An antibody Fv against a Vibrio DUF4144 family protein

The target was a DUF4144 family protein from Vibrio, possibly a single domain of it.

Target sequence: MKTINKIIWPAVIHLSGDDELISVADEDALTPLLDWRYTEQDRLMDADGRCFVLTPELGFANHSISVNEASELVQKHTFNEGQVCVTKIFFNTIKDAWRAI

Starting Fv: VH: QVQLVQSGAEVKKPGASVKVSCRASGYIFPNLRISWVRQAPGQGLEWMGWIKLNNGKTDYSQKLQGRVTMTTDTSTNTVYMELRTLQSDDTAVYYCARINGGSTSRRGGFGQAVWGQGTTVTVSS VL: DVVMTQSPLSLPVTLGQPASISCRSSQSLLNSNGYNQLNWFQQGPGQSPRRLIYKGSNRDSGVPDRFSGSGSGTDFTLKISRVEAEDVGVYYCMQHAYSPYTFGGGTKVEIK

The predicted pose of the binder on its target:
């Protein structure tokens, strides 16, 4: 017996249709957030880019994002901070991207 | 339910500083921005800046750059706003608030906009 | 800075009648995902502001459905379909697409 798809921290919640990303540092931070109602398109994304559905089971969504996709999500999140002149943001790892938000 | 509870009223002389606290009760997303907004008597709302609880990142209104400092204390879920070199036109009610949160499918709660009760700062000689 | 222009500045209204408040920005408030970074706030006498509308048209939780927001880009409207006594106060639009965040000058709604 082993923990399947153990989440690699930090993680991010992306609510479909929203530019604002929600930082989730560890399992303790995630636990109260699982009481929310989510859509099927909302995702928890871990530090390796693996995507999970936001149910108590945290089922793997059979999808992983690339570092370029993570970089684009951080770029869009940064626009919510009111940045007028934002250069294109690139990260070397997904973990680094999540740490920037 | 999330609440922002601010410190009490302050009376200051010109040239002094004021530091207002804003404590979050209930869970608040630490990477979302807490803004400070002030309102002079009989006037509209003026955004001063925001701070993120999780990393202390700030963005200050250029008008106040150099006079304002915002800090966090994550152990108490508290943000602080300090305004230095006070003048009489700094007399206002100072609010902390989550003003740019929101989402497409929410029951309310962690991402909701919420305002503190306000802190009156009076600057007079 | 993005200039937010509200009209009218004062809006006396008969109870039960509609009210409409205009907000115009000097720049488009659409982000790259097509969402307007525009909020509407209500401030009752002696009270803290309360958000009514976010992203131009979405009602916040607990806001009565007589409030609606519309518009996109630079032109936005807040409507109250039937004004009630508790609706008196000052209404502000605010943009958060660009730093600094900026508010409109406010619209004072009064019962006449």
């Amino acid at each position: 017996m082993k923990t399947i798809n153990k989440i690699i921290w930090p993680a991010v919640i992306h609510l479909s249709g929203d530019d604002e990303l929600i930082s989730v540092a560890d399992e303790d931070a995630l636990t109260p957030l699982l009481d929310w109602r989510y859509t099927e398109q909302d995702r928890l994304m871990d530090a390796d880019g693996r995507c999970f559905v936001l149910t108590p089971e945290l089922g793997f969504a059979n999808h992983s994002i690339s570092v370029n996709e993570a970089s684009e999500l951080v770029q869009k999140h940064t626009f919510n901070e009111g940045q007028v002149c934002v250069t294109k943001i690139f990260f070397n790892t997904i973990k680094d991207a999540w740490r920037a938000i | 339910q999330v609440q922002l509870v601010q410190s009490g009223a302050e009376v200051k002389k010109p040239g002094a500083s004021v530091k207002v606290s804003c404590r979050a009760s209930g869970y608040i997303f630490p990477n979302l921005r807490i803004s400070w907004v002030r309102q002079a008597p009989g006037q509209g709302l003026e955004w001063m800046g925001w701070i993120k609880l999780n990393n202390g990142k700030t963005d200050y209104s250029q008008k106040l750059q150099g006079r304002v400092t915002m800090t966090t204390d994550t152990s108490t879920n508290t943000v602080y706003m300090e305004l230095r070199t006070l003048q009489s036109d700094d007399t206002a009610v100072y609010y902390c608030a989550r003003i740019n949160g929101g989402s497409t499918s929410r029951r309310g709660g962690f991402g909701q906009a919420v305002w503190g009760q306000g802190t009156t700062v009076t600057v007079s000689s | 800075d993005v200039v937010m222009t509200q009209s009218p500045l004062s809006l006396p209204v008969t109870l039960g009648q509609p009210a409409s408040i205009s907000c115009r920005s000097s720049q488009s408030l659409l982000n790259s995902n097509g969402y307007n970074q525009l909020n509407w706030f209500q401030q009752g006498p002696g009270q803290s502001p309360r958000r009514l509308i976010y992203k131009g048209s979405n009602r916040d939780s607990g806001v009565p459905d007589r409030f609606s927001g519309s518009g996109s880009g630079t032109d936005f409207t807040l409507k109250i379909s039937r004004v009630e006594a508790e609706d008196v106060g000052v209404y502000y639009c605010m943009q958060h697409a660009y730093s600094p965040y900026t508010f409109g000058g406010g619209t004072k709604v009064e019962i006449k």

The site comprised an acidic loop and adjoining strand from L15 to S23, a patch around L33 and W36, and a partly helical stretch from K76 to Q83. Antibody residues are marked HC (heavy chain) or LC (light chain), unmarked residues belong to the target, and numbering is sequential along each chain. All structures and binding outcomes here came from computation, not experiment. Each variant was built on and compared with the template, the best design up to that point.

1. The first variant combined HC G101S, LC S32G and LC Y98A. The glycine had grazed E20, the serine had grazed F79, and the tyrosine had rested against V84. It was predicted to bind better and became the template. The new alanine only brushed G82, while LC Y35 gained contact with D19. Removing the ring may have let the light chain settle closer, though no change was tested alone.

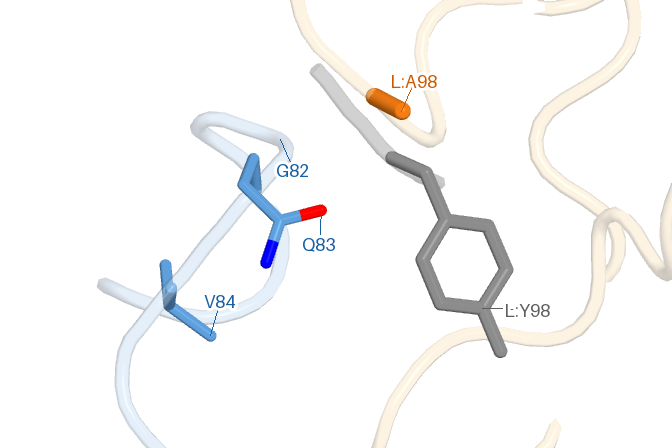
LC Y98A near G82, Q83 and V84, with the old side chain gray, the new one orange and target residues blue. Throughout, dashed lines are the polar contacts of just the one model drawn; the description keeps to bonds found in a majority of the models.

2. Next came HC L32G, HC R107K, HC G109S and LC N33R. The leucine and glycine had made only glancing contacts, the arginine a salt bridge with D42, and the asparagine hydrogen bonds to D19 and the K76 backbone. Predicted affinity was lower. HC K107 paired with D18 and E20 instead, while LC R33 lost the hydrogen bonds and brought positive charge close to K76, a plausible source of repulsion.

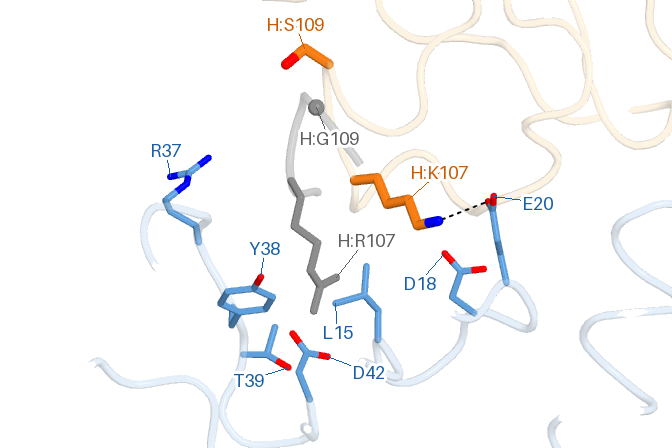
HC R107K and HC G109S with target residues including L15, D18, E20 and D42.

3. HC R33K, HC S103T and HC F110M were made together. The arginine had bonded to the N80 and E81 backbones, the serine had skimmed the acidic loop, and the phenylalanine had lain against L15, I22, W36 and Y38. This was a poorer predicted binder. The lysine kept E81 but lost N80, the threonine bonded to D18, and the methionine retained the ring's partners. A flexible chain may fill that hydrophobic patch less well, although lost contacts at HC N54 and LC Y35 could also have contributed.

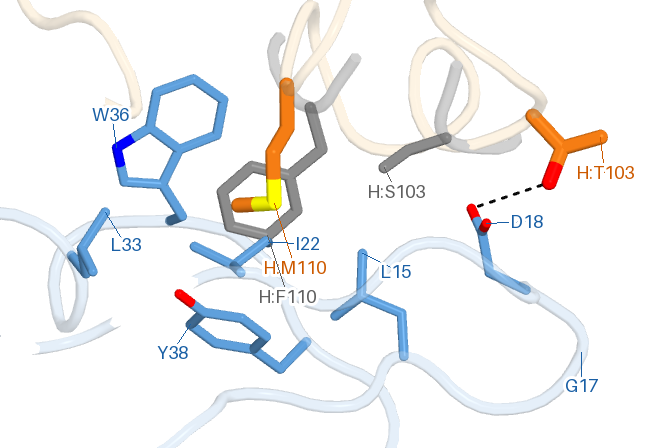
HC F110M and HC S103T among L15, D18, I22, W36 and Y38.

4. This variant carried HC N31Y, HC R33H and HC T104H. The asparagine had hydrogen-bonded to the L21 and S23 backbones, the arginine to those of N80 and E81, and the threonine's backbone to D18. The changes were predicted to impair binding. HC H33 still bonded to E81, but HC H104 merely grazed G17, and HC Y31 leaned on I22 and L33 without the backbone bonds. An amide can both donate and accept hydrogen bonds along a strand edge, which the bulkier ring probably could not imitate.

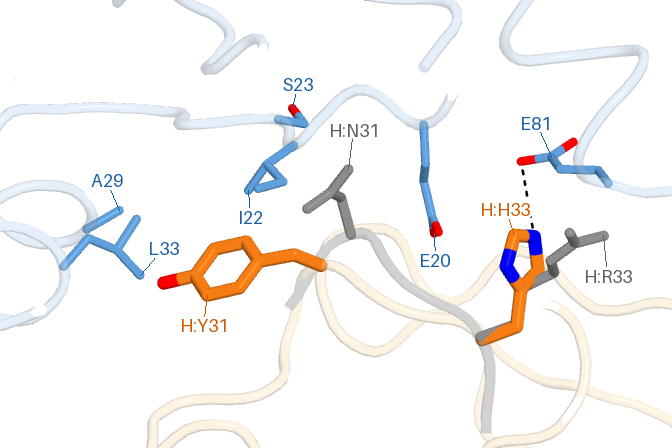
HC N31Y and HC R33H near I22, S23, L33 and E81, with the old binder laid onto the new pose.

5. HC N31Q, HC K52R, HC N54R and LC N33D replaced residues that had bonded, respectively, to the L21 and S23 backbones, E81, the I101 backbone, and D19 and K76. They were predicted to destabilize the complex greatly. The pose shifted, and although HC R54 still held I101, the glutamine lost the strand bonds and HC R52 left E81 for H77. LC D33 had no lasting contact, perhaps because D19 repelled it.

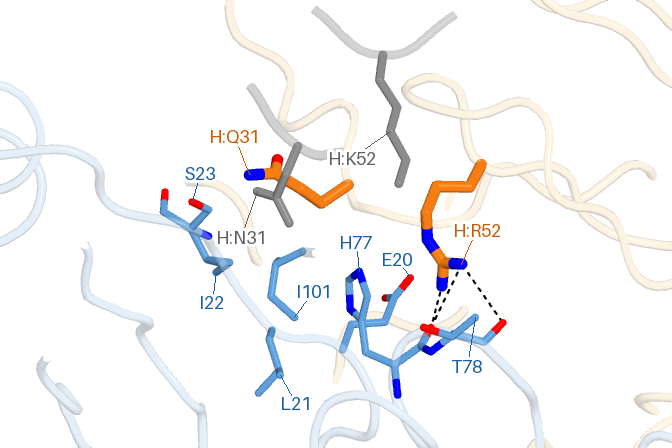
HC N31Q and HC K52R with target residues including L21, S23, H77 and I101.

6. HC R33K returned alongside HC I99L, LC A97L and LC Y101H. The arginine had held N80 and E81, the isoleucine had no stable contact, the alanine had brushed G82 and Q83, and the tyrosine had bonded to the E81 backbone. Predicted affinity was higher, and all four changes entered the template. The lysine kept E81, while HC L99 and LC H101 made no steady contact. LC L97 lay against Q83 with a backbone hydrogen bond, and HC S103 engaged L15, S16 and D18, so the gain may have come from reseated loops.

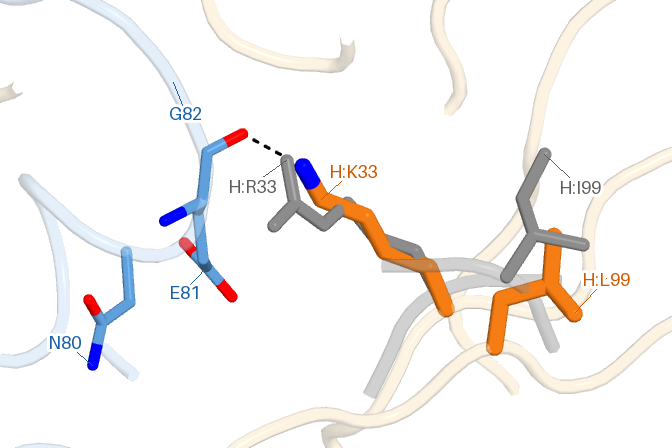
HC R33K and HC I99L beside N80, E81 and G82.

7. The changes here were HC S103T, HC T104S and LC A98Y. The serine had touched L15 and bonded to S16 and D18, the threonine had bonded to E20 amid L15, I22 and W36, and the alanine had been clear of the target. The variant was predicted to bind far worse. Both new heavy-chain residues bonded to D18 and gave up the other partners, while the restored tyrosine found none. Branching at HC 103 may have displaced the loop.

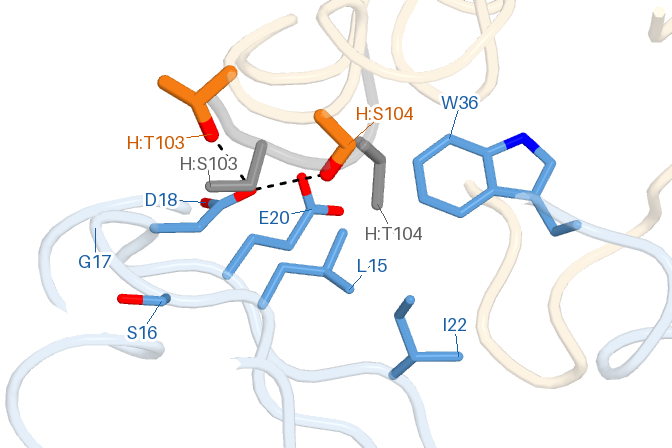
HC S103T and HC T104S near L15, S16, D18, E20, I22 and W36.

8. HC N54D and HC G102N altered residues that had lightly touched S23 and I101, and D18 and E20, respectively, while HC S103V replaced the serine bonded to S16 and D18. Predicted affinity was much lower. The pose moved, the valine only grazed L15, the aspartate made no steady contact, and HC T104 lost its E20 bond. Again a branched residue at HC 103 may have fitted poorly, though the other changes could share the blame.

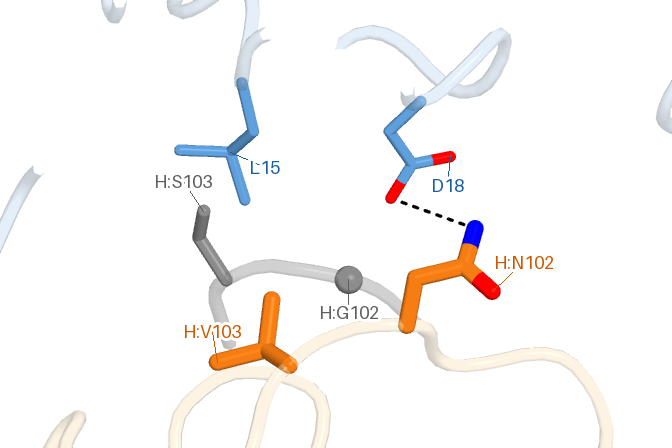
HC S103V and HC G102N near L15 and D18, with the old binder laid onto the new pose.

9. HC S103K was made alone, at the serine that had contacted L15, S16 and D18. It was predicted to stabilize the complex and was carried forward. The lysine kept those contacts and also lay along D18, while HC S101 gained a backbone bond to N80 and HC R107 bonded to the R37 backbone. A long, unbranched, positive side chain probably suited the acidic loop, although it formed no salt bridge.

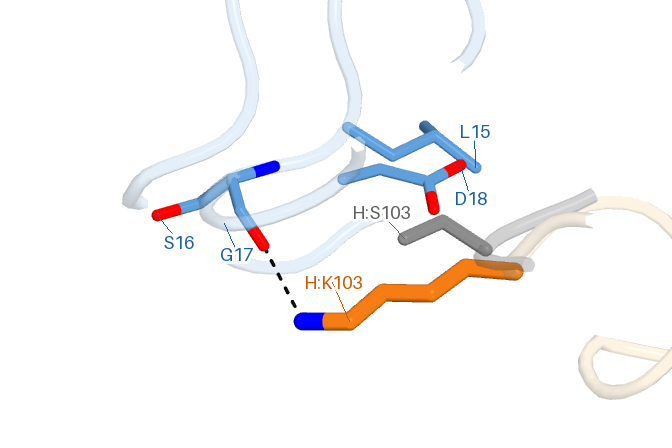
HC S103K beside L15, S16, G17 and D18.

10. HC T104S removed a methyl group from the threonine that had bonded to E20 and touched I22 and W36. Predicted binding was essentially unchanged, and the template stayed. The serine kept E20 and W36 but lost I22, suggesting that the methyl contributed little.

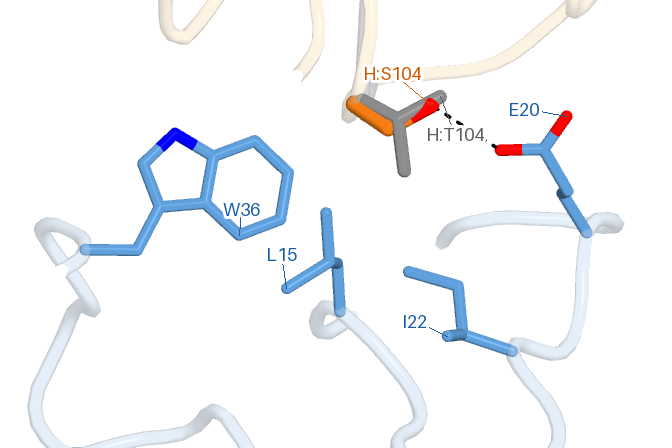
HC T104S with L15, E20, I22 and W36.

11. HC F29I, HC T104H and HC G108N followed. The phenylalanine had spanned I22 and W36, the threonine had bonded to E20, and the glycine's backbone had bonded to W36. The result was a far poorer predicted binder. The isoleucine reached only I22, the histidine moved to S16, G17 and D18, and the asparagine touched W36 but bonded to R37. HC K103 also lost L15, so larger residues may have crowded CDR-H3 out of position.

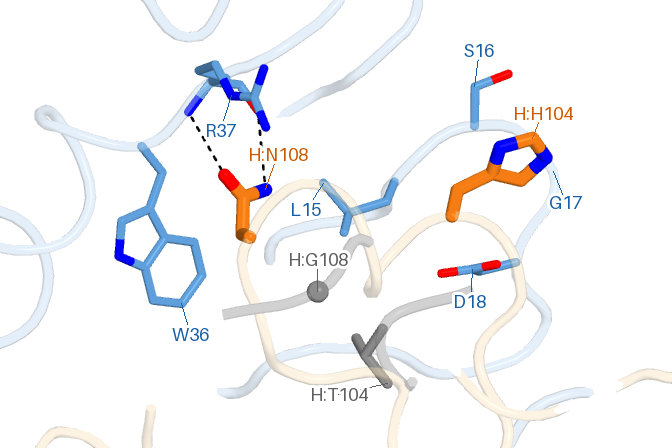
HC T104H and HC G108N near S16, G17, D18, W36 and R37, with the old binder laid onto the new pose.

12. This variant joined HC N31S, at the asparagine bonded to L21 and S23, with HC N100Y, HC G102L and LC L97A, whose original residues had only skimmed the target in this template. The set was predicted to impair binding severely. The serine kept only the L21 bond, the tyrosine found no partner, and the leucine pressed against E20 and I22. HC S101 lost its backbone bonds to E20 and N80, possibly because its enlarged neighbours distorted the loop.

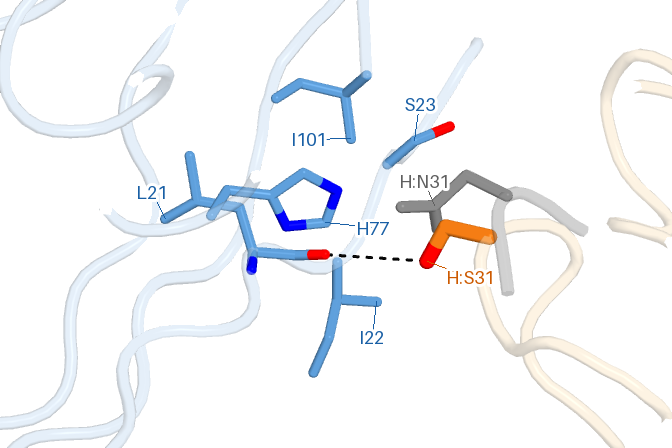
HC N31S near L21, I22, S23, H77 and I101.

13. HC P30G replaced a proline that had made no steady target contact. This single change was predicted to destabilize the complex substantially. The glycine brushed S23, while HC L32, HC K33 and HC S101 lost contacts with E20, E81 and N80, respectively. Proline restricts the backbone and glycine frees it, so the proline had probably held CDR-H1 in shape.

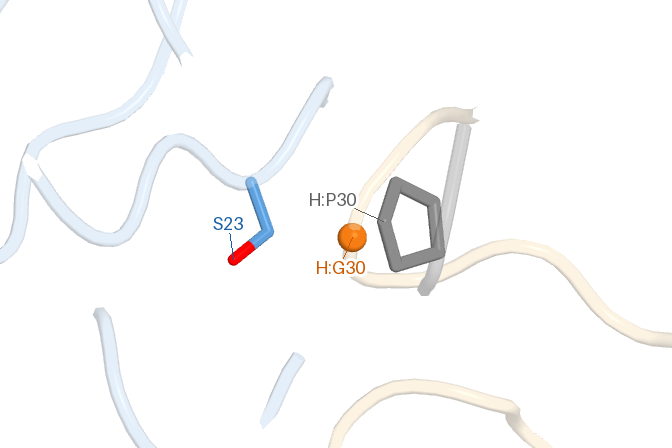
HC P30G beside S23.

14. HC N31S was paired with HC K52Q and LC N31Y. The original residues had supplied bonds to the L21 and S23 backbones, a salt bridge to E81, and a bond to the F79 backbone. The variant was predicted to bind much worse. Its pose was too uncertain for new contacts to be read, so blaming the loss of these polar anchors remained a guess.

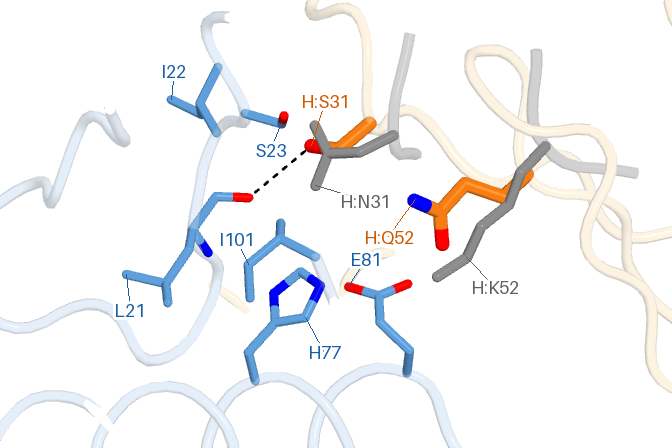
HC N31S and HC K52Q with target residues including L21, S23 and E81.

15. HC F29Y, HC S101G, HC T104S and LC L97A were combined. The phenylalanine had touched I22 and W36, the serine's backbone had bonded to E20 and N80, the threonine had bonded to E20, and the leucine had grazed G82 and Q83. Predicted affinity was lower. In a shifted pose, the tyrosine kept the ring's partners and bonded to E20, while HC G101 and HC S104 lacked the earlier bonds. The new hydroxyl may have competed with CDR-H3 for E20.

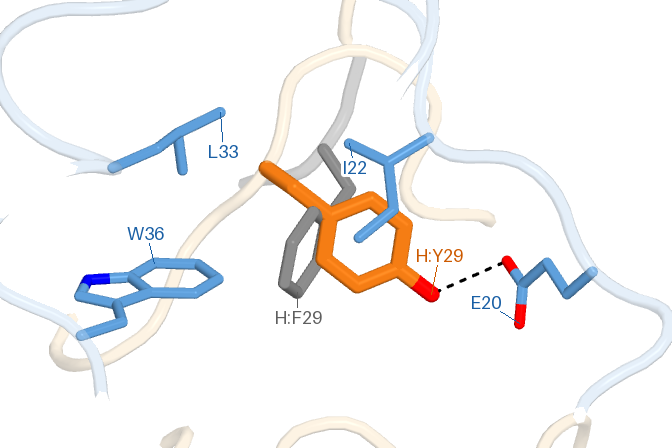
HC F29Y among E20, I22, L33 and W36.

The best design overall was variant 9, which was predicted to bind far better than the start, with a confidently modelled interface. It carried HC R33K, HC I99L, HC G101S, HC S103K, LC S32G, LC A97L, LC Y98A and LC Y101H.

Final Fv: VH: QVQLVQSGAEVKKPGASVKVSCRASGYIFPNLKISWVRQAPGQGLEWMGWIKLNNGKTDYSQKLQGRVTMTTDTSTNTVYMELRTLQSDDTAVYYCARLNSGKTSRRGGFGQAVWGQGTTVTVSS VL: DVVMTQSPLSLPVTLGQPASISCRSSQSLLNGNGYNQLNWFQQGPGQSPRRLIYKGSNRDSGVPDRFSGSGSGTDFTLKISRVEAEDVGVYYCMQHLASPHTFGGGTKVEIK

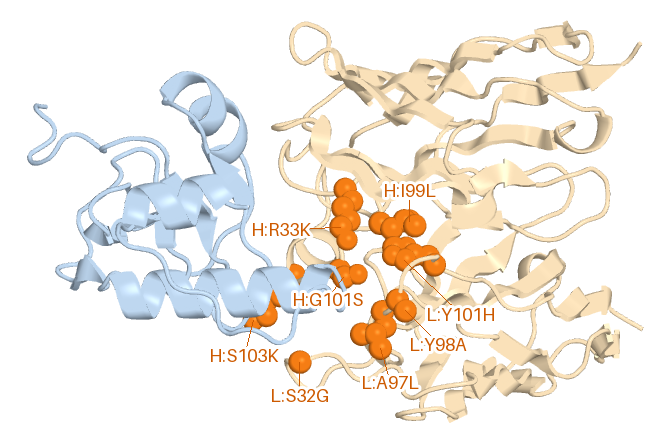
The final complex, with the target pale blue, the binder pale orange and side chains that differ from the start as orange spheres.

The predictions favored a binder that met the target's acidic residues with positive side chains: HC K103 along D18, HC K33 and HC K52 at E81, HC R107 at D42, and LC K55 at D19. Aromatic HC Y27, HC F29 and HC F110 covered the hydrophobic patch of I22, P32, L33 and W36. Asparagines supplied close hydrogen bonds, from HC N31 to the L21 and S23 backbones and from LC N33 to D19 and K76. HC 104 accepted either threonine or serine against E20, and proline was preferred to glycine at HC 30.

Most other changes came in groups, so the warnings are tentative. The predictions argued against branched residues at HC 103, added bulk at HC 100, HC 102, HC 104 or HC 108, either charge at LC 33, and replacing HC N31 or HC K52.